# Mutating a minibinder against a Paenibacillus alpha/beta fold hydrolase

The target is an alpha/beta fold hydrolase from an unclassified Paenibacillus.

Target sequence: MQLYETMVNNQGVYIHVAEVHRKLRNEQTSLVIIPGLSESAEDYIAIMEKLTPRHIVVITLRGRGRSDSPASGYTLEDHISDIDAAICHLELEQFVLMGYSRGVSYQLGYAVQNPERIQV

Starting binder: MSFFELEAISRGGRVRRERFSEEDAIEVLEEILENPEEDTIYIFEDEETGDEFFVVDVKKKKKKQ

A model of the two together, with the target as the first chain:
Amino acid sequence: MQLYETMVNNQGVYIHVAEVHRKLRNEQTSLVIIPGLSESAEDYIAIMEKLTPRHIVVITLRGRGRSDSPASGYTLEDHISDIDAAICHLELEQFVLMGYSRGVSYQLGYAVQNPERIQV
Amino acid sequence: MSFFELEAISRGGRVRRERFSEEDAIEVLEEILENPEEDTIYIFEDEETGDEFFVVDVKKKKKKQ
């Protein structure tokens, strides 16, 4: 399994993005994973290996993992912008967003703010 | 280790609940990825820890699709 890693610049905050099966991007629905606070892309390798091959993306939000940890700027909107920056960088057309949440989730906030990306 | 409860919540307010083992969770995720229900949010809950994971079908609208 070849892992492609990059840092996406979100207005001066660099966000770690990992991908597998990049050649399958936009050929079928991509899986976009947002790790929880204490998780990393490595925690999802077992799931990646068990799934039928598809484009899978792991976006590590600010303040955790290999992403930048600025001294401030941790609002809900800031976290949502990290997701948007990565999605735009990857030019994803169709994807399922998967994430860890206990209550209000940055992933749900992203979906609410980007209704044009929800298939109706 | 543990069991997961799935809640599938559709825009029309339908709620579907299923319970399955952690091992079966991969198969459920595959099914969602292949044929997600329109306007549906899927919430997986680890029954042992209470941790919740959610899955949302998000598709980018194209200007000329």
């Amino acid at each position: 399994m070849q892992l492609y890693e990059t840092m996406v610049n979100n207005q001066g905050v660099y966000i770690h993005v990992a991908e597998v099966h990049r050649k399958l991007r936009n050929e079928q629905t991509s899986l976009v994973i947002i790790p929880g606070l204490s998780e990393s892309a490595e925690d999802y390798i077992a799931i990646m290996e068990k799934l039928t091959p598809r484009h899978i993306v792991v976006i590590t939000l600010r303040g955790r993992g290999r992403s930048d940890s600025p001294a401030s700027g941790y609002t809900l909107e800031d976290h949502i912008s990290d997701i948007d920056a990565a999605i735009c960088h990857l030019e994803l057309e169709q994807f399922v967003l998967m994430g860890y949440s206990r209550g209000v989730s940055y992933q749900l906030g992203y979906a609410v703010q980007n209704p044009e990306r929800i298939q109706v | 280790m543990s069991f997961f409860e799935l809640e599938a919540i559709s825009r029309g307010g339908r709620v579907r609940r299923e319970r399955f083992s952690e091992e079966d969770a991969i198969e459920v995720l595959e099914e969602i990825l292949e044929n997600p229900e329109e306007d549906t949010i899927y919430i997986f809950e680890d029954e042992e820890t209470g941790d919740e994971f959610f899955v949302v079908d998000v598709k980018k609208k194209k200007k000329k699709q």

All structures and binding outcomes below were predicted by computer, and none was measured.

## Design 1: L29F, E30Q, V56S

This design was predicted to bind worse than the starting binder, which remained the baseline. Originally, L29 and E30 in the binder's helix touched target L51, with E30 also hydrogen bonding to target T52. V56, in the binder's fourth strand, paired its backbone with target L97. The mutant could not be placed reliably on the target, so its contacts were unknown and no single mutation could be blamed.

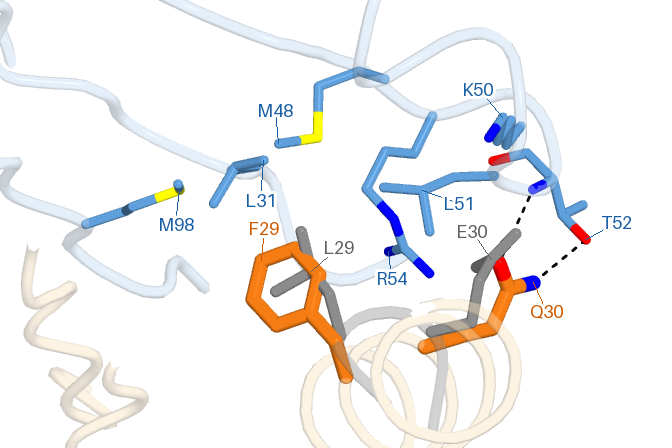
E30Q and L29F near target L51, T52 and M98, with old side chains gray, new ones orange and target residues blue. These views use one predicted model apiece and draw its polar contacts as dashes; a bond that most other predictions lack is treated as absent in the text.

## Design 2: E30Q, F54T

The pair was predicted to bind more tightly and became the baseline. Binder Q30 still touched target L51 and T52, keeping the hydrogen bond to the T52 backbone but losing the other one. On the fourth strand, T54 preserved phenylalanine's backbone pairing with target G99 and its contact with L108, while adding a hydrogen bond to S101 and packing against Q107. Threonine favors strands and carries a hydroxyl, which may suit this partly polar spot, though the two mutations were not separated.

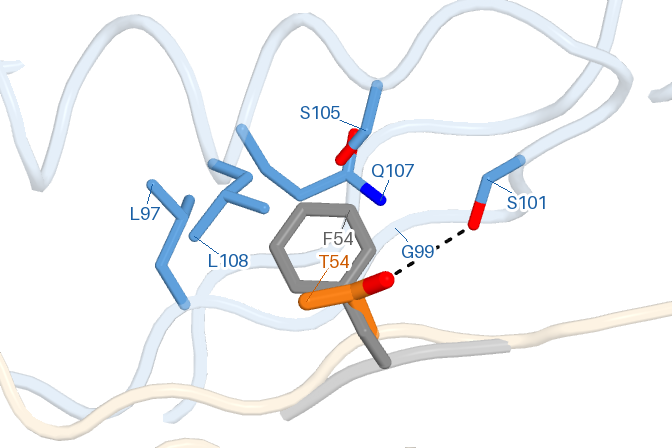
F54T among target G99, S101, Q107 and L108.

## Design 3: L29R, L33Y, E52F

Predicted binding was far worse, and no trustworthy complex emerged. In the baseline, binder L29 had rested on target L51 and M98, L33 on L31, L51, R54 and V96, and E52 had bonded through its backbone to S101. Putting a charge and a bulky ring into the helix's largely hydrophobic patch was a plausible cause, but E52F could also have contributed.

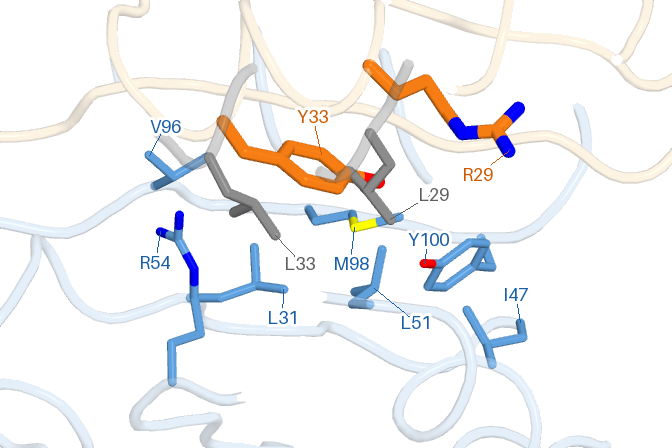
L33Y and L29R beside target L31, L51, V96 and M98.

## Design 4: K60N

Predicted binding was essentially unchanged, so the baseline kept its lysine. Just past the fourth strand, binder K60 had formed a salt bridge with target D84 and touched I87. Asparagine gave up both, but kept the backbone pairing with target E93 and packed against that residue. The salt bridge therefore seemed dispensable here.

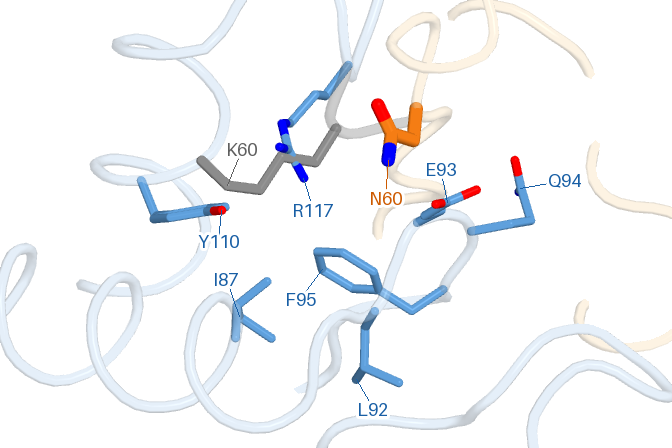
K60N near target I87, E93 and F95.

## Design 5: D57Y

This mutation was expected to help and was carried forward. The aspartate, on the binder's fourth strand, had only grazed target Q94, F95 and V96. Tyrosine lay against T29, Q94 and F95 and hydrogen bonded to Q94. An aromatic ring with a polar tip probably suited this mixed surface better than a short, charged side chain.

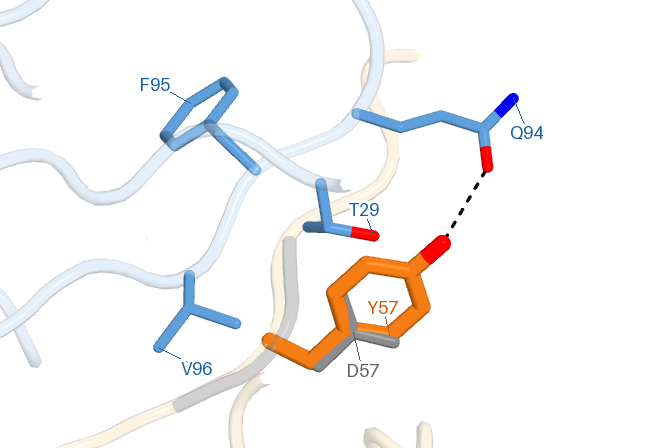
D57Y with target T29, Q94, F95 and V96.

## Design 6: E38D, V55T, K59H

The combination was inferior by the score and was dropped. Binder loop position 38 had no lasting target contact with either acid. On the strand, T55 kept valine's contact with target M98 and added V96, while H59 touched Q94 as lysine had. The losses were elsewhere: binder I26 left target I47, binder V58 left target L97, and the K60 salt bridge to target D84 disappeared. That suggested a subtly poorer overall fit.

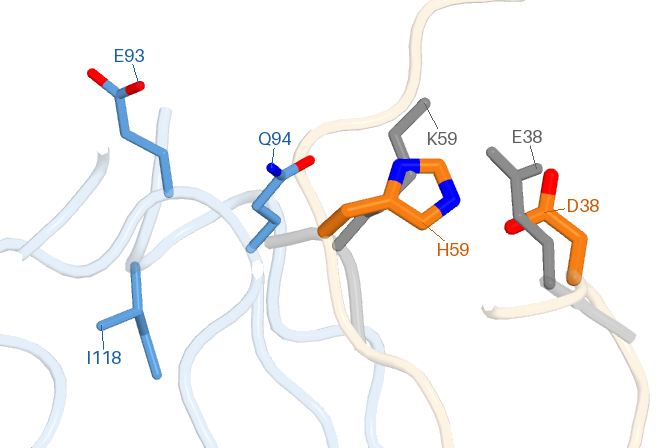
K59H and E38D, with target E93, Q94 and I118.

## Design 7: E18R

E18R was predicted to weaken binding, and the baseline stood. Neither side chain at this position in the binder's second strand held a contact with the target. Elsewhere, binder E34 gained a salt bridge to target R54, but binder L29 and V58 lost their packing on target L51 and L97, and Q30 lost its bond to the target's T52 backbone. How a remote mutation would cause this was unclear.

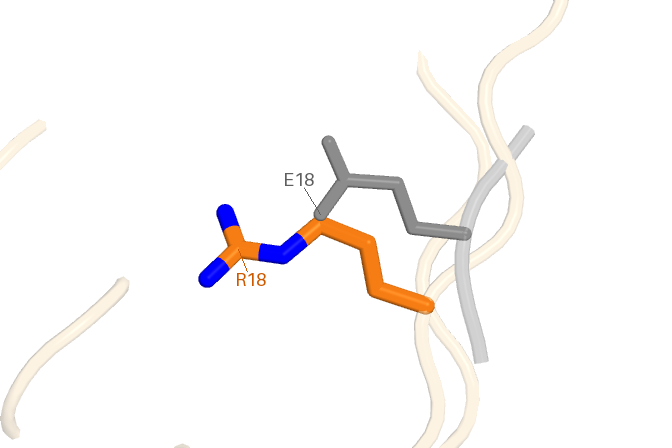
E18R, with no target residue close enough to be drawn.

## Design 8: Q30S, Y57H, K61Q

These three were expected to hurt and were not kept. In the helix, glutamine had packed against target L51 and bonded to T52, whereas the shorter serine merely brushed L51. Binder H57 preserved the hydrogen bond to target Q94 and reached V96, but lost tyrosine's packing on T29 and F95. In the binder's tail, Q61 all but lost the contact lysine had made with target E116. Any of these thinner contacts might have mattered.

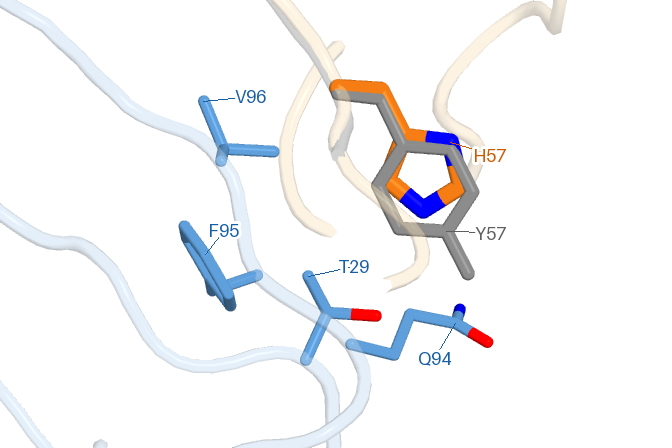
Y57H against target T29, Q94, F95 and V96.

## Design 9: R11F, Y57G, K59R

This design was predicted to bind far more weakly, leaving the baseline in place. Binder loop position 11 stayed clear of the target. R59 traded lysine's packing on target Q94 for a hydrogen bond and also reached E116. G57, however, lost all of tyrosine's packing and its bond to Q94, and binder Q30 stopped bonding to target T52. Glycine, which also tends to destabilize strands, was the likeliest culprit, although it was not tested alone.

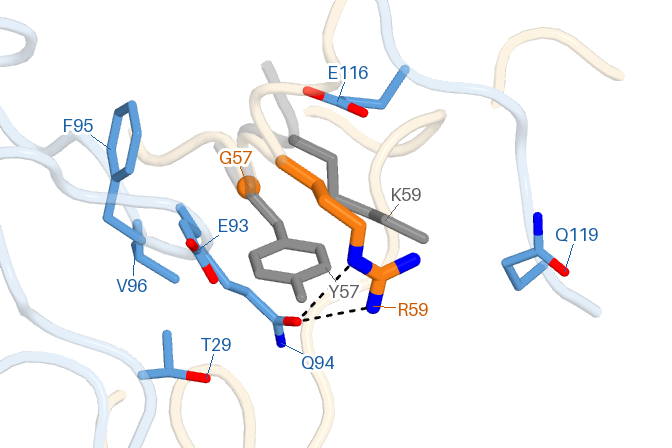
K59R and Y57G near target T29, Q94, F95 and E116.

## Design 10: E22A, D39G, K64N

The trio was superior by the score and became the baseline. Binder positions 22, in the helix, and 64, in the tail, made no stable target contact before or after. In a loop, G39 came just within reach of target Q119, where aspartate had made no steady contact. So little changed at the interface that the contacts did not explain the gain.

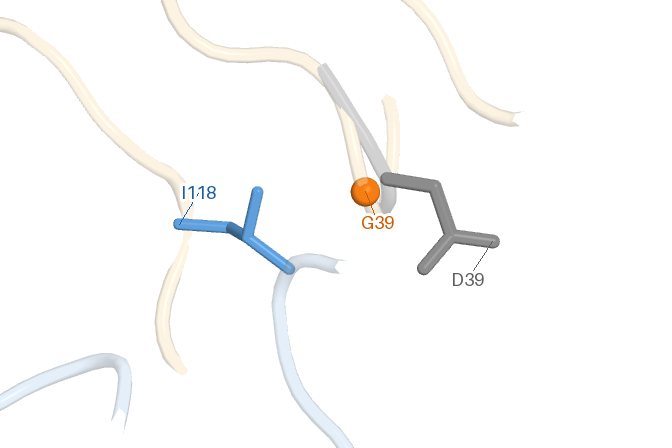
D39G near target I118.

## Design 11: E52A, V56Y

Binding was predicted to be worse, so neither mutation was kept. Binder A52 and Y56 retained their backbone pairing with target S101 and L97. Tyrosine also packed against target L97, Q107, A111 and I118 and bonded to the Q107 backbone. Meanwhile, binder I41 lost target L108, T54 lost a hydrogen bond to target S101, and V58 lost target L97. The large ring may have won its contacts at its neighbors' expense, though E52A was not ruled out.

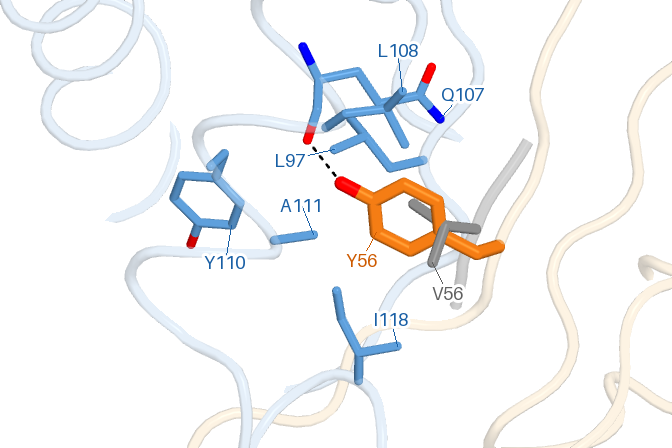
V56Y among target L97, Q107, A111 and I118.

## Design 12: E38A, K60S

This pair was far inferior by the score and was discarded. Binder E38 had only skimmed target E116, while alanine settled against Q119 and V120. S60 kept the backbone pairing with target E93 but lost the D84 salt bridge. Since K60N had tolerated that loss, it seemed an insufficient explanation. Binder T49 and D51 also lost their bonds to target R102, and binder L29 left target M98, hinting at a wider disturbance.

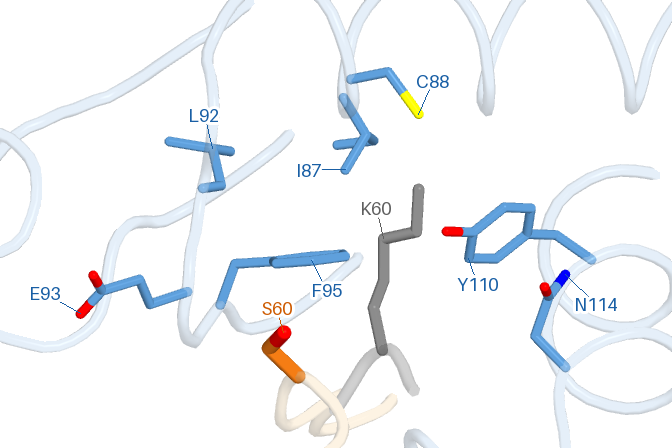
K60S near target I87, L92, E93 and F95.

## Design 13: V56R

Arginine here was expected to hurt, and the baseline kept valine. The backbone pairing with target L97 survived, but the new side chain gained no steady contact. Binder F53 picked up target M98, while L29 lost it, I41 lost target L108, and T49 lost its bond to target R102. With serine and tyrosine also appearing in weaker designs, this position seemed to favor a compact, hydrophobic residue.

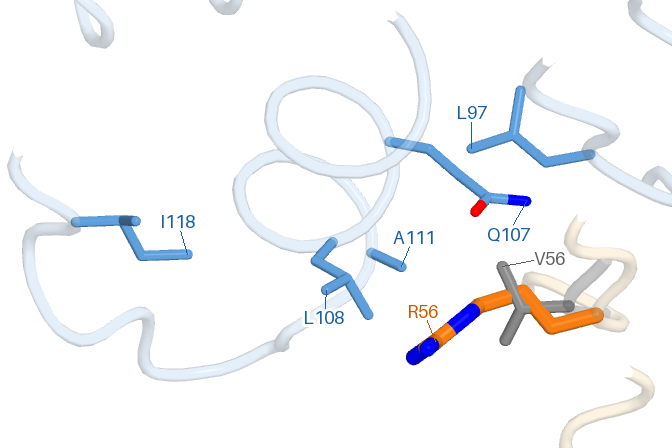
V56R beside target L97, Q107, L108 and A111.

## Design 14: K59T

This mutant was predicted to bind more weakly and was set aside. Lysine, at the end of the binder's fourth strand, had lain against target Q94. Threonine made only glancing contact with E93, Q94, E116 and R117, and binder Y57 lost its own packing on Q94. Lysine's long, flexible chain may have fitted this spot better than a short, branched one.

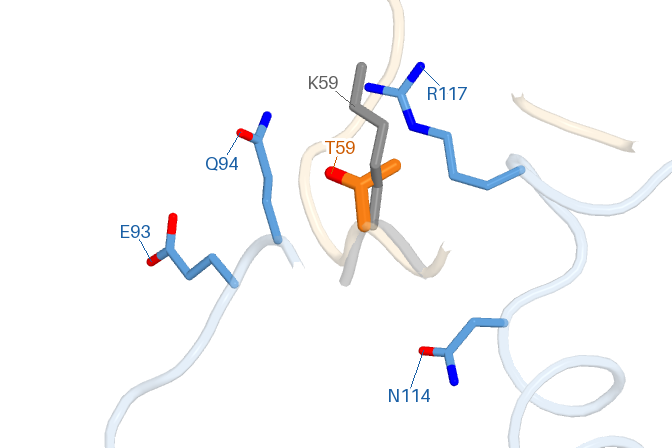
K59T near target E93, Q94 and R117.

## Design 15: E7R, E18R, E45R

Together these were predicted to bind better, and they formed the new baseline. They sat on the binder's first three strands, and none held a target contact before or after. The only gain was a hydrogen bond from the binder's E52 backbone to target S101. The large shift toward positive charge might have played a part, but E18R alone had been expected to hurt on an earlier baseline, so the cause remained uncertain.

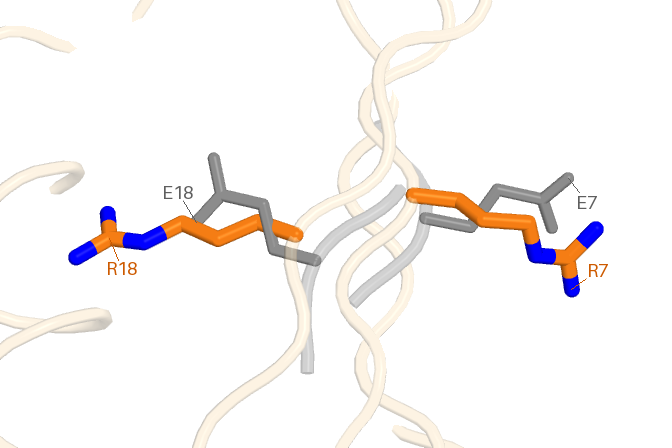
E7R and E18R, with no target residue near enough to appear.

## Design 16: D51E, K60A

The score rated this design inferior, and the baseline was unchanged. At the start of the fourth strand, binder D51 had hydrogen bonded to target Y100 and formed a salt bridge with R102. Glutamate still touched Y100 but made neither bond, suggesting that length mattered as well as charge. A60 kept the pairing with target E93 and lost the D84 salt bridge, while binder V58 left target L97. Given the neutral K60N result, D51E was the stronger suspect, without being isolated.

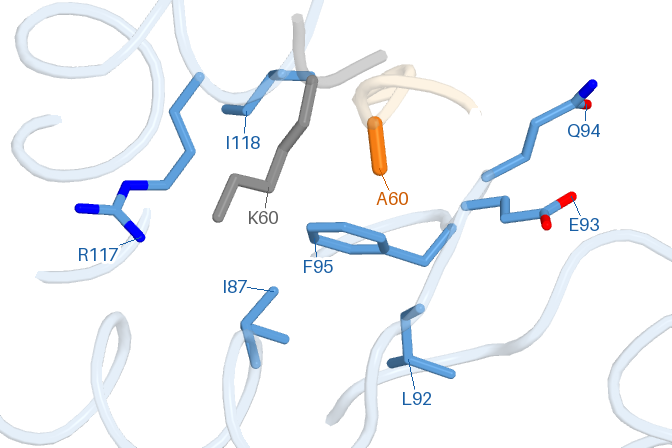
K60A near target I87, E93 and F95.

## Design 17: F53A, V55M, Q65T

Predicted binding fell sharply, and all three were dropped. Binder F53 had covered target G99 and Y100, which alanine hardly reached. M55 kept valine's contact with target M98 and added V96, while the terminal residue 65 stayed off the target. Binder I26, L29 and I41 also lost packing on target I47, M98 and L108, respectively. Removing the ring, crowding from methionine, or both could have loosened the fit.

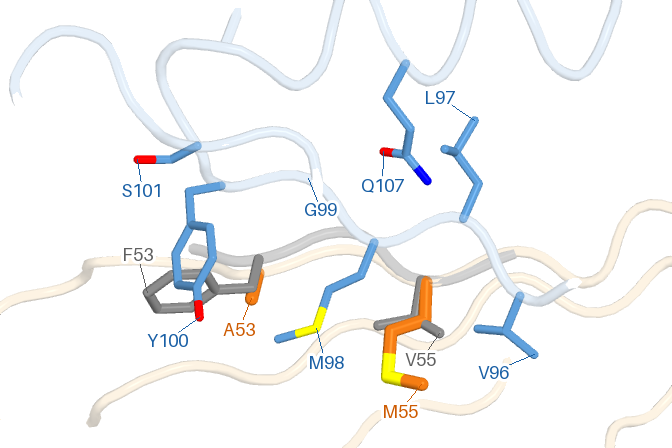
V55M and F53A along target V96, M98, G99 and Y100.

## Design 18: V55D

V55D was predicted to bind worse and was not adopted. Binder D55 touched target V96 as well as valine's partner M98, placing a charge against hydrophobic side chains. Despite a few new contacts elsewhere, the backbones of binder E52 and T54 each lost a hydrogen bond to target S101, and V58 lost target L97. Threonine and methionine had also reached V96 in weaker designs, so valine's shape probably mattered along with its nonpolar character.

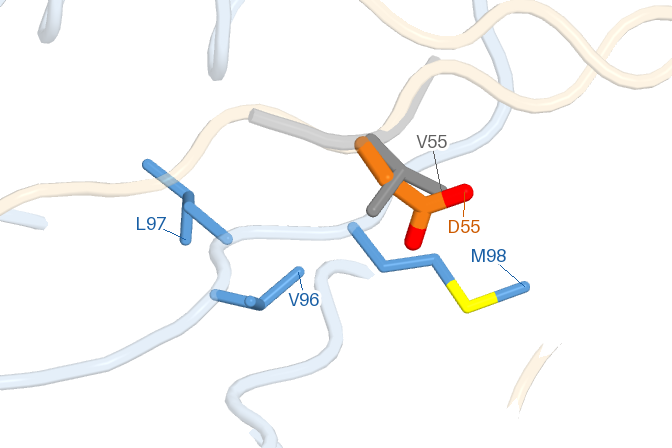
V55D beside target V96, L97 and M98.

## The overall best design

Design 15 was the best, carrying E7R, E18R, E22A, E30Q, D39G, E45R, F54T, D57Y and K64N. It was predicted to bind far better than the starting binder, with a confidently modelled interface.

Final binder: MSFFELRAISRGGRVRRRRFSAEDAIEVLQEILENPEEGTIYIFRDEETGDEFTVVYVKKKKKNQ

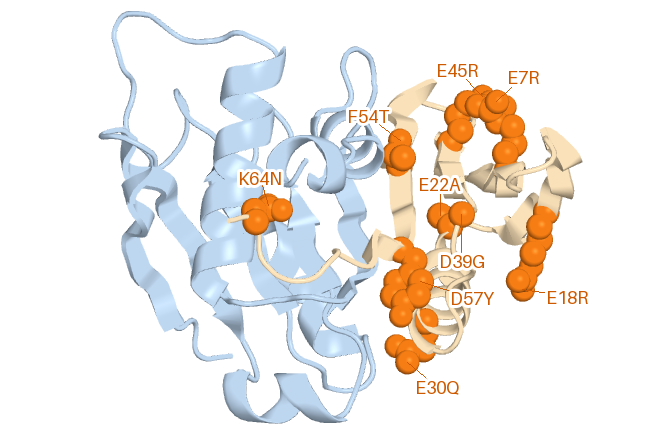
The whole final complex, with the target pale blue, the binder pale orange and side chains that differ from the start as orange spheres.

## What this target wants from a binder

The predictions favored a binder strand running alongside the target's own, with binder residues 52, 54, 56, 58 and 60 pairing their backbones with target S101, G99, L97, F95 and E93. Along it, the preferred side chains were a short acid at 51 for target Y100 and R102, an aromatic at 53 over G99 and Y100, and threonine at 54 for S101. Compact valines suited 55, 56 and 58, facing target M98, A111 and F95/L97. Tyrosine at 57 and lysine at 59 both engaged target Q94, and D57Y was the only gain traced to a single mutation. Position 60 accepted lysine or asparagine.

The binder's helix supplied a second patch, with aliphatic I26, L29 and L33 packing around target L51 and Q30 bonding to the T52 backbone. These preferences were less certain, since those helix positions were either unchanged or mutated only in combinations.

The predictions argued against charge at binder positions 55 and 56 and threonine at 59. More tentatively, they disfavored bulk at 56, shrinking 53 or 57, lengthening 51, and charged or aromatic replacements for the helix leucines. Extra contacts at a mutated residue often came with losses elsewhere, so the favored designs were those that kept both the strand and the helix seated.